Substitutions in a minibinder against a bacterial InsO family transposase

The target is a bacterial transposase InsO family protein.

Target sequence: MKVKRRKRISLLRGRPAPATGPNQHWSMDFVHDQMLDGRAFRVLTVIDQWSRESVSLEANFRLTGRCVGKALDEAAQQRGWPKAITVDNGTEFTSKALDEWAWRRGVKLDYTRPGKPTDNGLIESFNGRLRDEFLNVNEFTTMQDAREKLKAWQHDYNHHRPHSSLGHLTPSEFVKKRSENEAGSRPTPV

Starting binder sequence: SILKKIVKKMTTEEVKQSYKENKEFIKFYKKEEEEEGIDNEEFFQELNQSELVYSLAKEELAKR

Every structure and every effect on binding described here comes from a computer prediction of the interface, and none has been measured.

Step 1 changes the binder's isoleucine 6 to valine and glutamate 21 to aspartate, and the pair is predicted to be very harmful. No reliable bound arrangement emerges. In the starting design, Ile6 on the first helix rests against target Leu36 and Asp37. Glu21, on the second helix, lies against target Phe61, Thr142 and Met143 and hydrogen bonds to the backbone of Met143 and Gln144. Aspartate keeps the charge but is one carbon shorter, so it may not reach that backbone, although this step cannot separate the two substitutions. The starting sequence remains the working design.

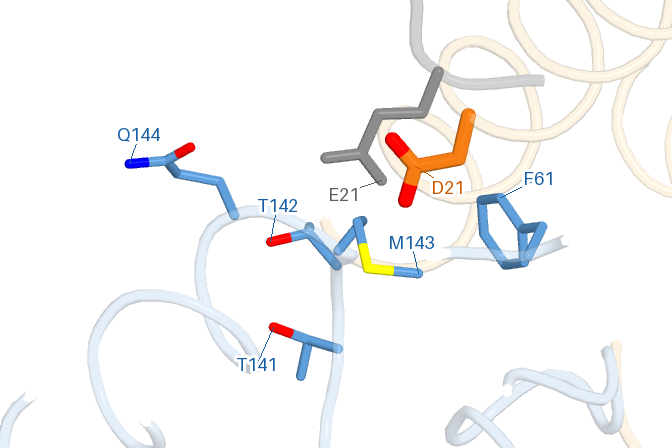
Glutamate 21 to aspartate near target Phe61 and Thr141 to Gln144, with the old side chain gray, the new one orange and target residues blue. Only one of the repeated predictions is pictured each time, with dashes for its possible hydrogen bonds; a bond that most other predictions lack is treated as absent in the text.

Step 2 takes isoleucine 6 to leucine and phenylalanine 28 to tyrosine. Predicted affinity is much lower, again without a dependable placement of the binder. Leucine branches differently from isoleucine, which could spoil the fit against target Leu36 and Asp37. Tyrosine adds a hydroxyl to a ring that leans on target Arg62. Either could be responsible, and both are dropped.

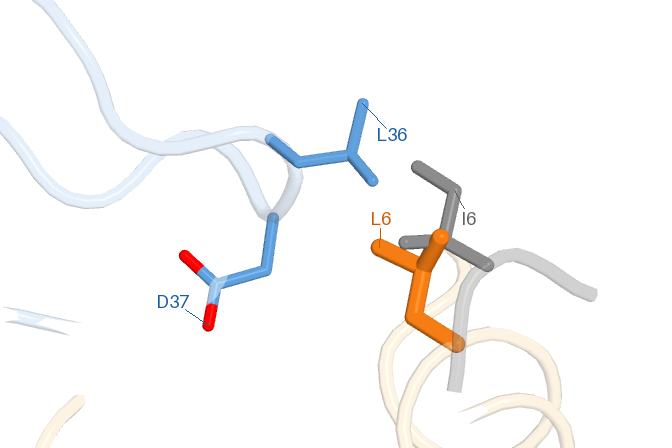
Isoleucine 6 to leucine beside target Leu36 and Asp37.

Step 3 pairs leucine 3 to isoleucine with isoleucine 6 to valine, which is predicted to be helpful. Ile3 only grazes target Asp37, where leucine sat more firmly, and Val6 keeps the contacts with Leu36 and Asp37. The gains are on the binder's second helix: Phe28 meets target Cys67, Glu35 forms a salt bridge with Arg66, and Phe25 trades Arg39 for Arg62. The binder may be settling slightly differently. Both substitutions enter the working design, and since valine is tolerated here, Asp21 becomes the likelier cause in step 1.

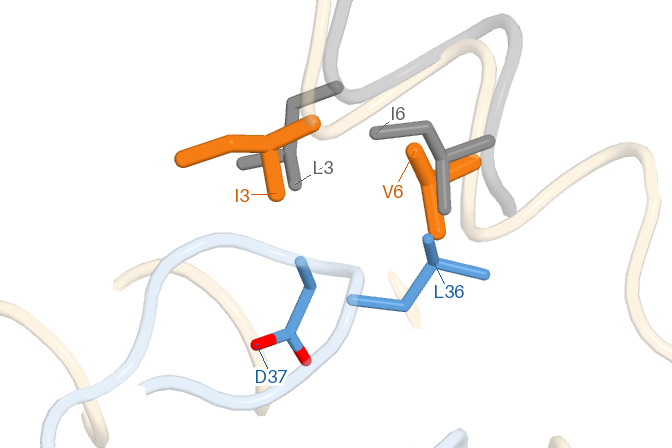
Leucine 3 to isoleucine and isoleucine 6 to valine, with target Leu36 and Asp37.

In step 4, glutamate 32 goes to alanine and valine 53 to phenylalanine, and predicted affinity is lower. The binder's Glu32 had rested on target Thr64 and paired with Arg66, while Val53, on the third helix, brushed Asp37. The binder now sits differently, and neither new residue keeps a consistent contact. Losing the charge pair or adding a bulky ring could each account for the shift. Neither substitution is kept.

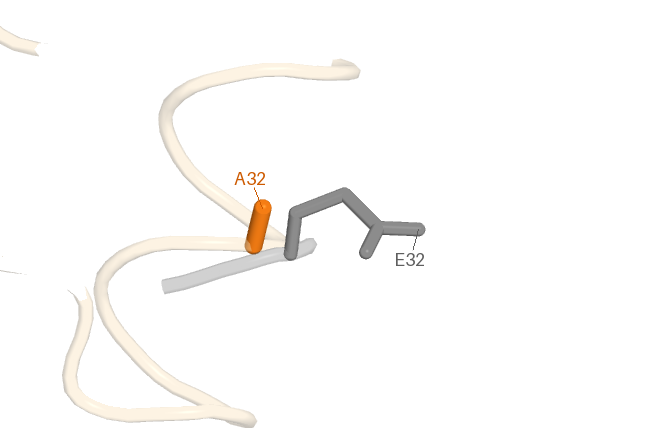
Glutamate 32 to alanine, with the earlier binder overlaid on the variant's pose and no target residue near enough to draw.

Step 5 substitutes glutamate 21 to lysine and valine 53 to leucine. This is predicted to be very harmful, leaving no trustworthy complex. Target Met143 and Gln144 lie at the start of a helix, where exposed backbone NH groups typically welcome a carboxylate. Lysine cannot accept their hydrogen bonds, which seems a likelier explanation than enlarging the marginal contact at position 53. The working design stays as it is.

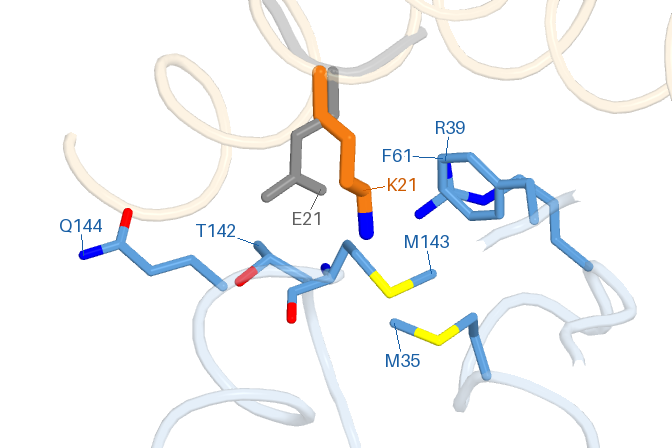
Glutamate 21 to lysine, overlaid on the earlier design's pose, among target Met35, Arg39, Phe61, Thr142, Met143 and Gln144.

Step 6 brings phenylalanine 25 to proline and glutamate 35 to aspartate, and predicted affinity is far lower. The binder has no well-defined position on the target. Phe25 had covered target Phe61 and Arg62, and proline both removes that ring and tends to break a helix, here the one carrying Glu21. Shortening Glu35 may also weaken its salt bridge with target Arg66. Both are discarded.

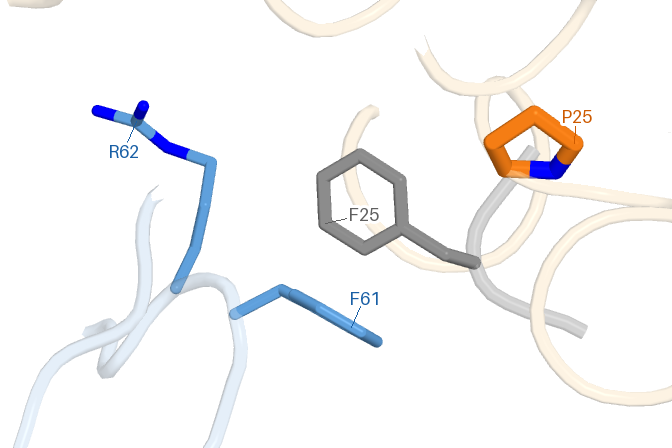
Phenylalanine 25 to proline next to target Phe61 and Arg62.

Step 7 makes three substitutions: isoleucine 2 to leucine, phenylalanine 25 to methionine and phenylalanine 43 to leucine. Together they are predicted to be helpful. Position 2 has no lasting target contact before or after. Met25 stays on target Phe61 but leaves Arg62, and Leu43 also lets go of Arg62, which the binder's Tyr29 now touches. Binder Gln17 gains a hydrogen bond to target Thr142, and Glu21 a salt bridge with Arg39. Meanwhile, Phe28 loses target Cys67, and Glu32 and Glu35 lose their salt bridges with Arg66.

With gains and losses this mixed, no single substitution can take the credit. Position 25 evidently does not need a ring, perhaps because methionine is hydrophobic, flexible and comfortable in a helix. All three carry forward.

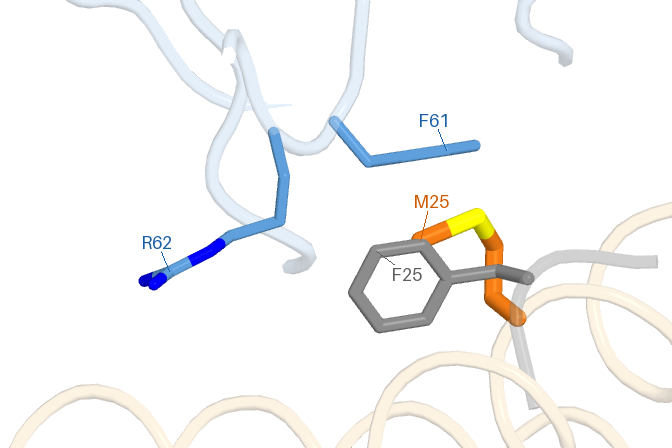
Phenylalanine 25 to methionine next to target Phe61 and Arg62.

Step 8, asparagine 40 to aspartate with glutamate 46 to glutamine, is predicted to be harmful. Asp40, in a binder loop, makes a new salt bridge with target Arg62. However, Glu46 on the third helix had bridged both Arg42 and Arg62, and neutral glutamine offers only hydrogen bonds, to Arg62 and the backbone of Phe61. Binder Glu42 also loses its pairing with target Arg42, and Gln17 its bond to Thr142. The new charge pair apparently does not repay these losses, and the variant is set aside.

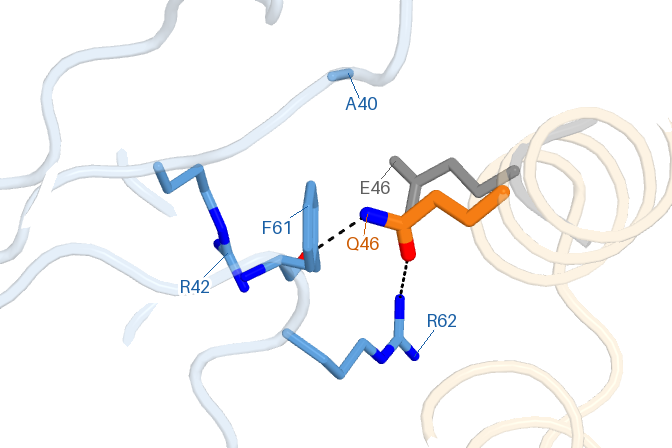
Glutamate 46 to glutamine among target Ala40, Arg42, Phe61 and Arg62.

Step 9 combines serine 18 to alanine with glutamate 21 to aspartate, and predicted affinity is much lower. Ser18 had only skimmed target Asp37, Arg39 and Thr142. Glu21 had been doing far more, lying against Arg39, Phe61, Thr142 and Met143, pairing with Arg39 and bonding to the Met143 backbone. The binder moves to another orientation in which neither position holds on to the target. The shortened acid is again the main suspect, and nothing is kept.

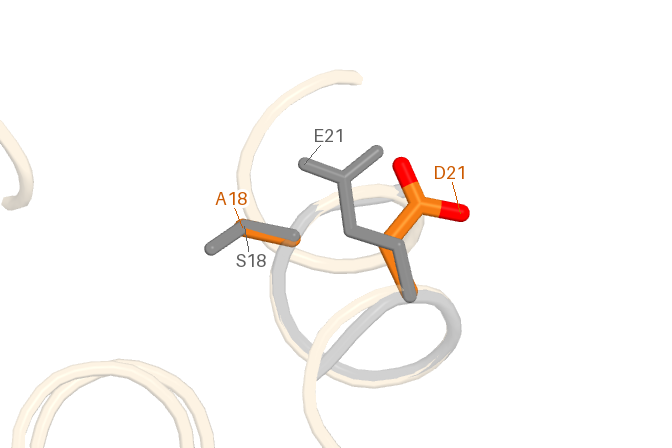
Serine 18 to alanine and glutamate 21 to aspartate, with the earlier binder overlaid on the variant's pose and no target residue near enough to draw.

For step 10, isoleucine 3 becomes proline, valine 6 returns to isoleucine and glutamate 42 becomes methionine. The set is predicted to be harmful. Pro3 has a weaker touch on target Asp37, while Ile6 meets Leu36 and Asp37 as valine did. The binder's Glu42 had formed salt bridges with target Arg42 and Arg62, whereas methionine merely brushes Arg42. The missing charge is a plausible cause, though proline may also disturb the first helix. The working design is unchanged.

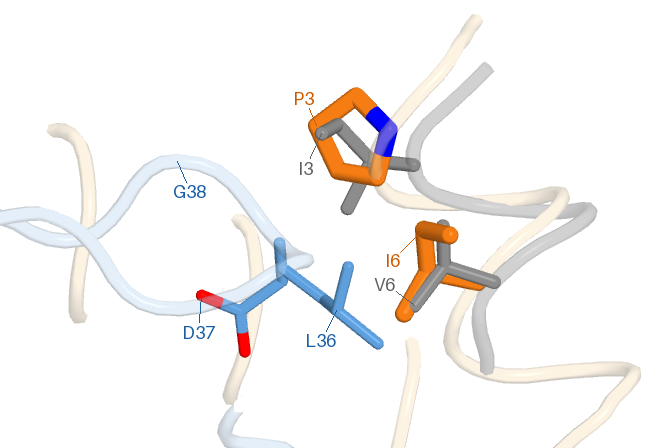
Isoleucine 3 to proline and valine 6 to isoleucine beside target Leu36, Asp37 and Gly38.

Step 11 changes glutamate 21 to tyrosine and leucine 43 to alanine. Predicted affinity is far lower, and no credible docking remains. Leu43 had no persistent target contact, though it may support the binder's own fold. Tyrosine puts a large neutral ring where a carboxylate met target Arg39 and the Met143 backbone, so it probably suits that spot in neither shape nor charge. Both substitutions are dropped.

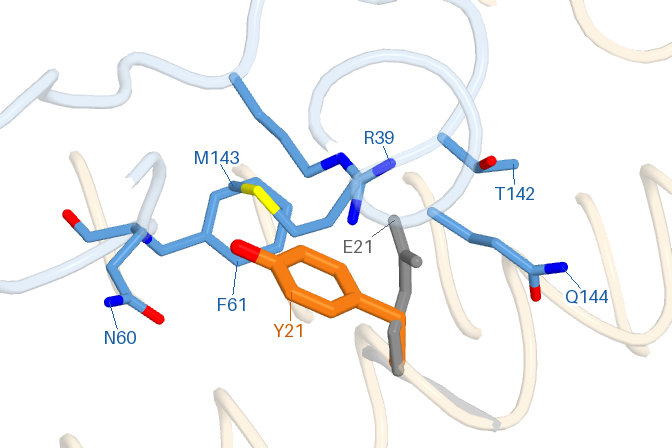
Glutamate 21 to tyrosine, overlaid on the earlier design's pose, among target Arg39, Asn60, Phe61, Thr142, Met143 and Gln144.

Step 12 takes glutamate 21 to aspartate, glutamate 32 to isoleucine and glutamate 46 to lysine, and is predicted to be very harmful. The binder sits in a different place, with none of the three positions steadily engaged. Along with the Glu21 contacts go the salt bridges from Glu32 to target Arg62 and from Glu46 to Arg42 and Arg62. Lysine would likely be repelled by those arginines as well. The blame cannot be divided, and none is carried forward.

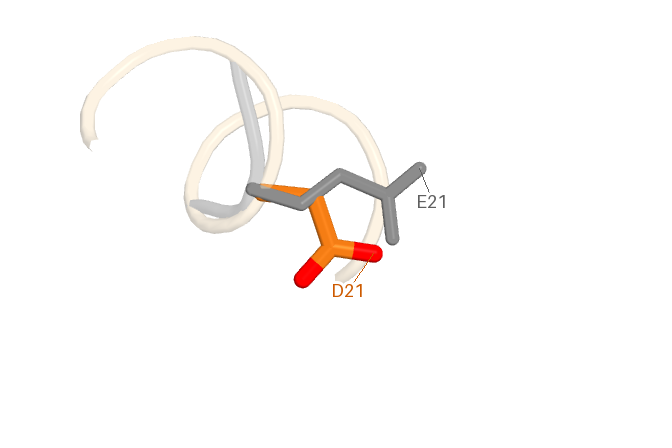
Glutamate 21 to aspartate, with the earlier binder overlaid on the variant's pose and no target residue near enough to draw.

In step 13, the substitutions are glutamate 14 to methionine, asparagine 22 to arginine and glutamate 42 to aspartate. Predicted affinity is much lower, with no reliable binding mode. Methionine gives up the hydrogen bond from Glu14 to target Thr141. Asn22 had hydrogen bonded to target Arg39, so arginine there would bring two positive charges together. Asp42 may be too short to span target Arg42 and Arg62. Any of these could matter, and the working design stands.

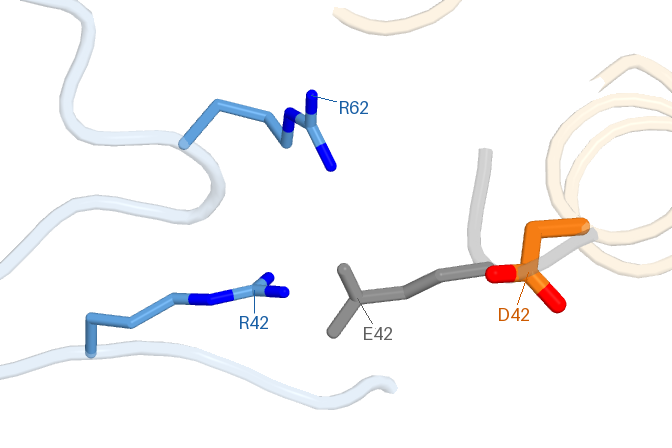
Glutamate 42 to aspartate, overlaid on the earlier design's pose, with target Arg42 and Arg62.

Step 14 joins glutamate 14 to glutamine with serine 18 to alanine, and predicted affinity is higher. Gln14 still rests on target Thr141, without the hydrogen bond, and Ala18 just grazes Thr142. Elsewhere, binder Leu2 reaches target Asp37, Met10 meets Thr141 and Phe28 regains Cys67. Gln17 loses its bond to target Gln144, and Glu21 leaves Arg39 and Phe61 but bonds to the backbone of Met143 and Gln144.

The contacts do not clearly explain the gain, though alanine may steady the second helix. Both substitutions join the working design. That Ala18 is acceptable here also points toward Asp21 as the trouble in step 9.

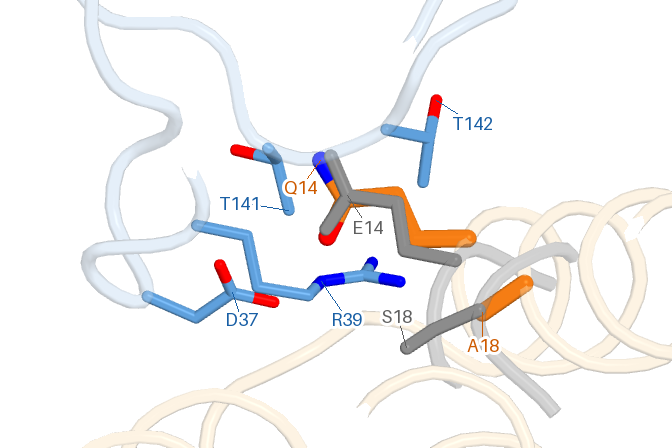
Glutamate 14 to glutamine and serine 18 to alanine, with target Asp37, Arg39, Thr141 and Thr142.

Step 15 puts glutamate 21 to aspartate together with asparagine 40 to aspartate. The pair is predicted to be very harmful, and the binder cannot be placed with any certainty. Asn40 was only in glancing contact with target Arg62, and aspartate there was compatible with a bound complex in step 8. The more probable cause is that Asp21 falls short of the Met143 and Gln144 backbone. Neither is retained.

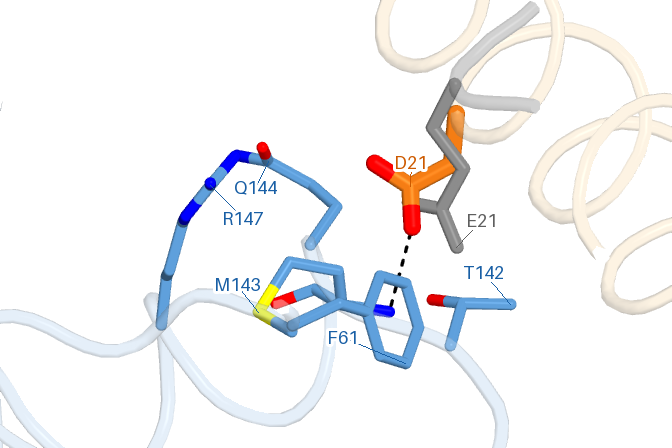
Glutamate 21 to aspartate among target Phe61, Thr142, Met143, Gln144 and Arg147.

Step 16 changes lysine 31 to arginine and glutamate 46 to glutamine, and predicted affinity is far lower. No convincing complex results. Lys31 had no regular target contact, while neutralizing Glu46 removes the charge behind its salt bridges with target Arg42 and Arg62. The drop is larger than in step 8, where Asp40 may have partly compensated, although an effect of Arg31 cannot be excluded. Both are dropped.

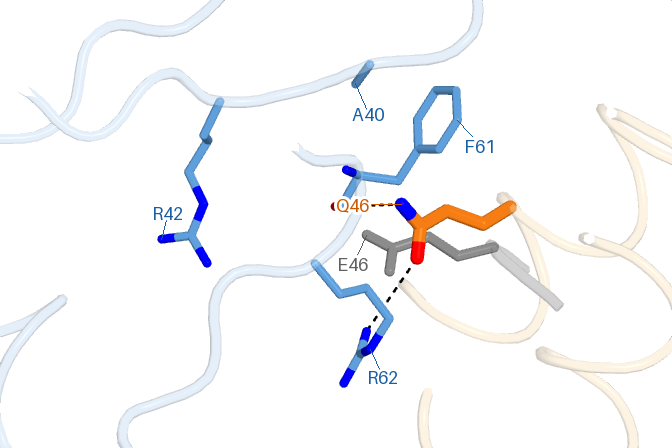
Glutamate 46 to glutamine among target Ala40, Arg42, Phe61 and Arg62.

The best design overall is the working design from step 14. It carries Leu2, Ile3, Val6, Gln14, Ala18, Met25 and Leu43, and it has a confidently modelled interface and much higher predicted affinity than the start.

Final binder sequence: SLIKKVVKKMTTEQVKQAYKENKEMIKFYKKEEEEEGIDNEELFQELNQSELVYSLAKEELAKR

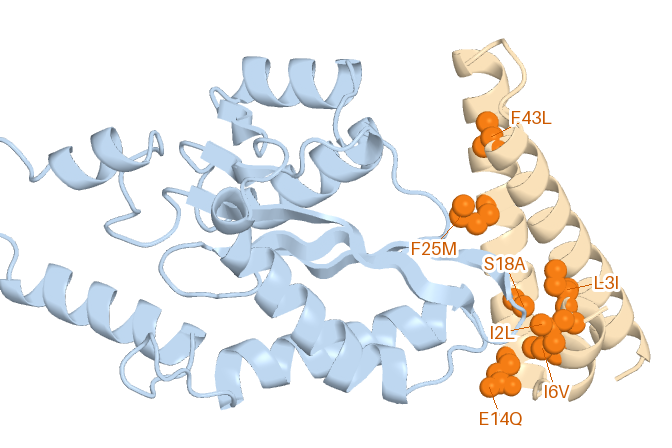
The whole final complex, with the target pale blue, the binder pale orange and the side chains that differ from the start as orange spheres.

Above all, the predictions favor glutamate at binder position 21, where it reaches the backbone of target Met143 and Gln144. Every variant with aspartate, lysine or tyrosine there fares far worse, though each also carries other substitutions. They also favor glutamates at binder positions 42 and 46, facing target Arg42 and Arg62. The binder's Glu35 pairs with target Arg66 in the final design, but that bridge looks less essential, since step 7 improves while losing it.

Around these charges, the favored binder has aliphatic side chains at positions 2, 3 and 6 against target Leu36 and Asp37, methionine at 25 on Phe61, and Phe28, Tyr29 and Leu43 around Arg62. Neutral polar residues serve elsewhere, with binder Gln14 on target Thr141, Gln17 on Thr142 and Gln144, and Asn22 and Gln49 at Arg39. The predictions argue against shortening or neutralizing the key glutamates, placing positive charge opposite the target's arginines, and putting proline into the contacting helices.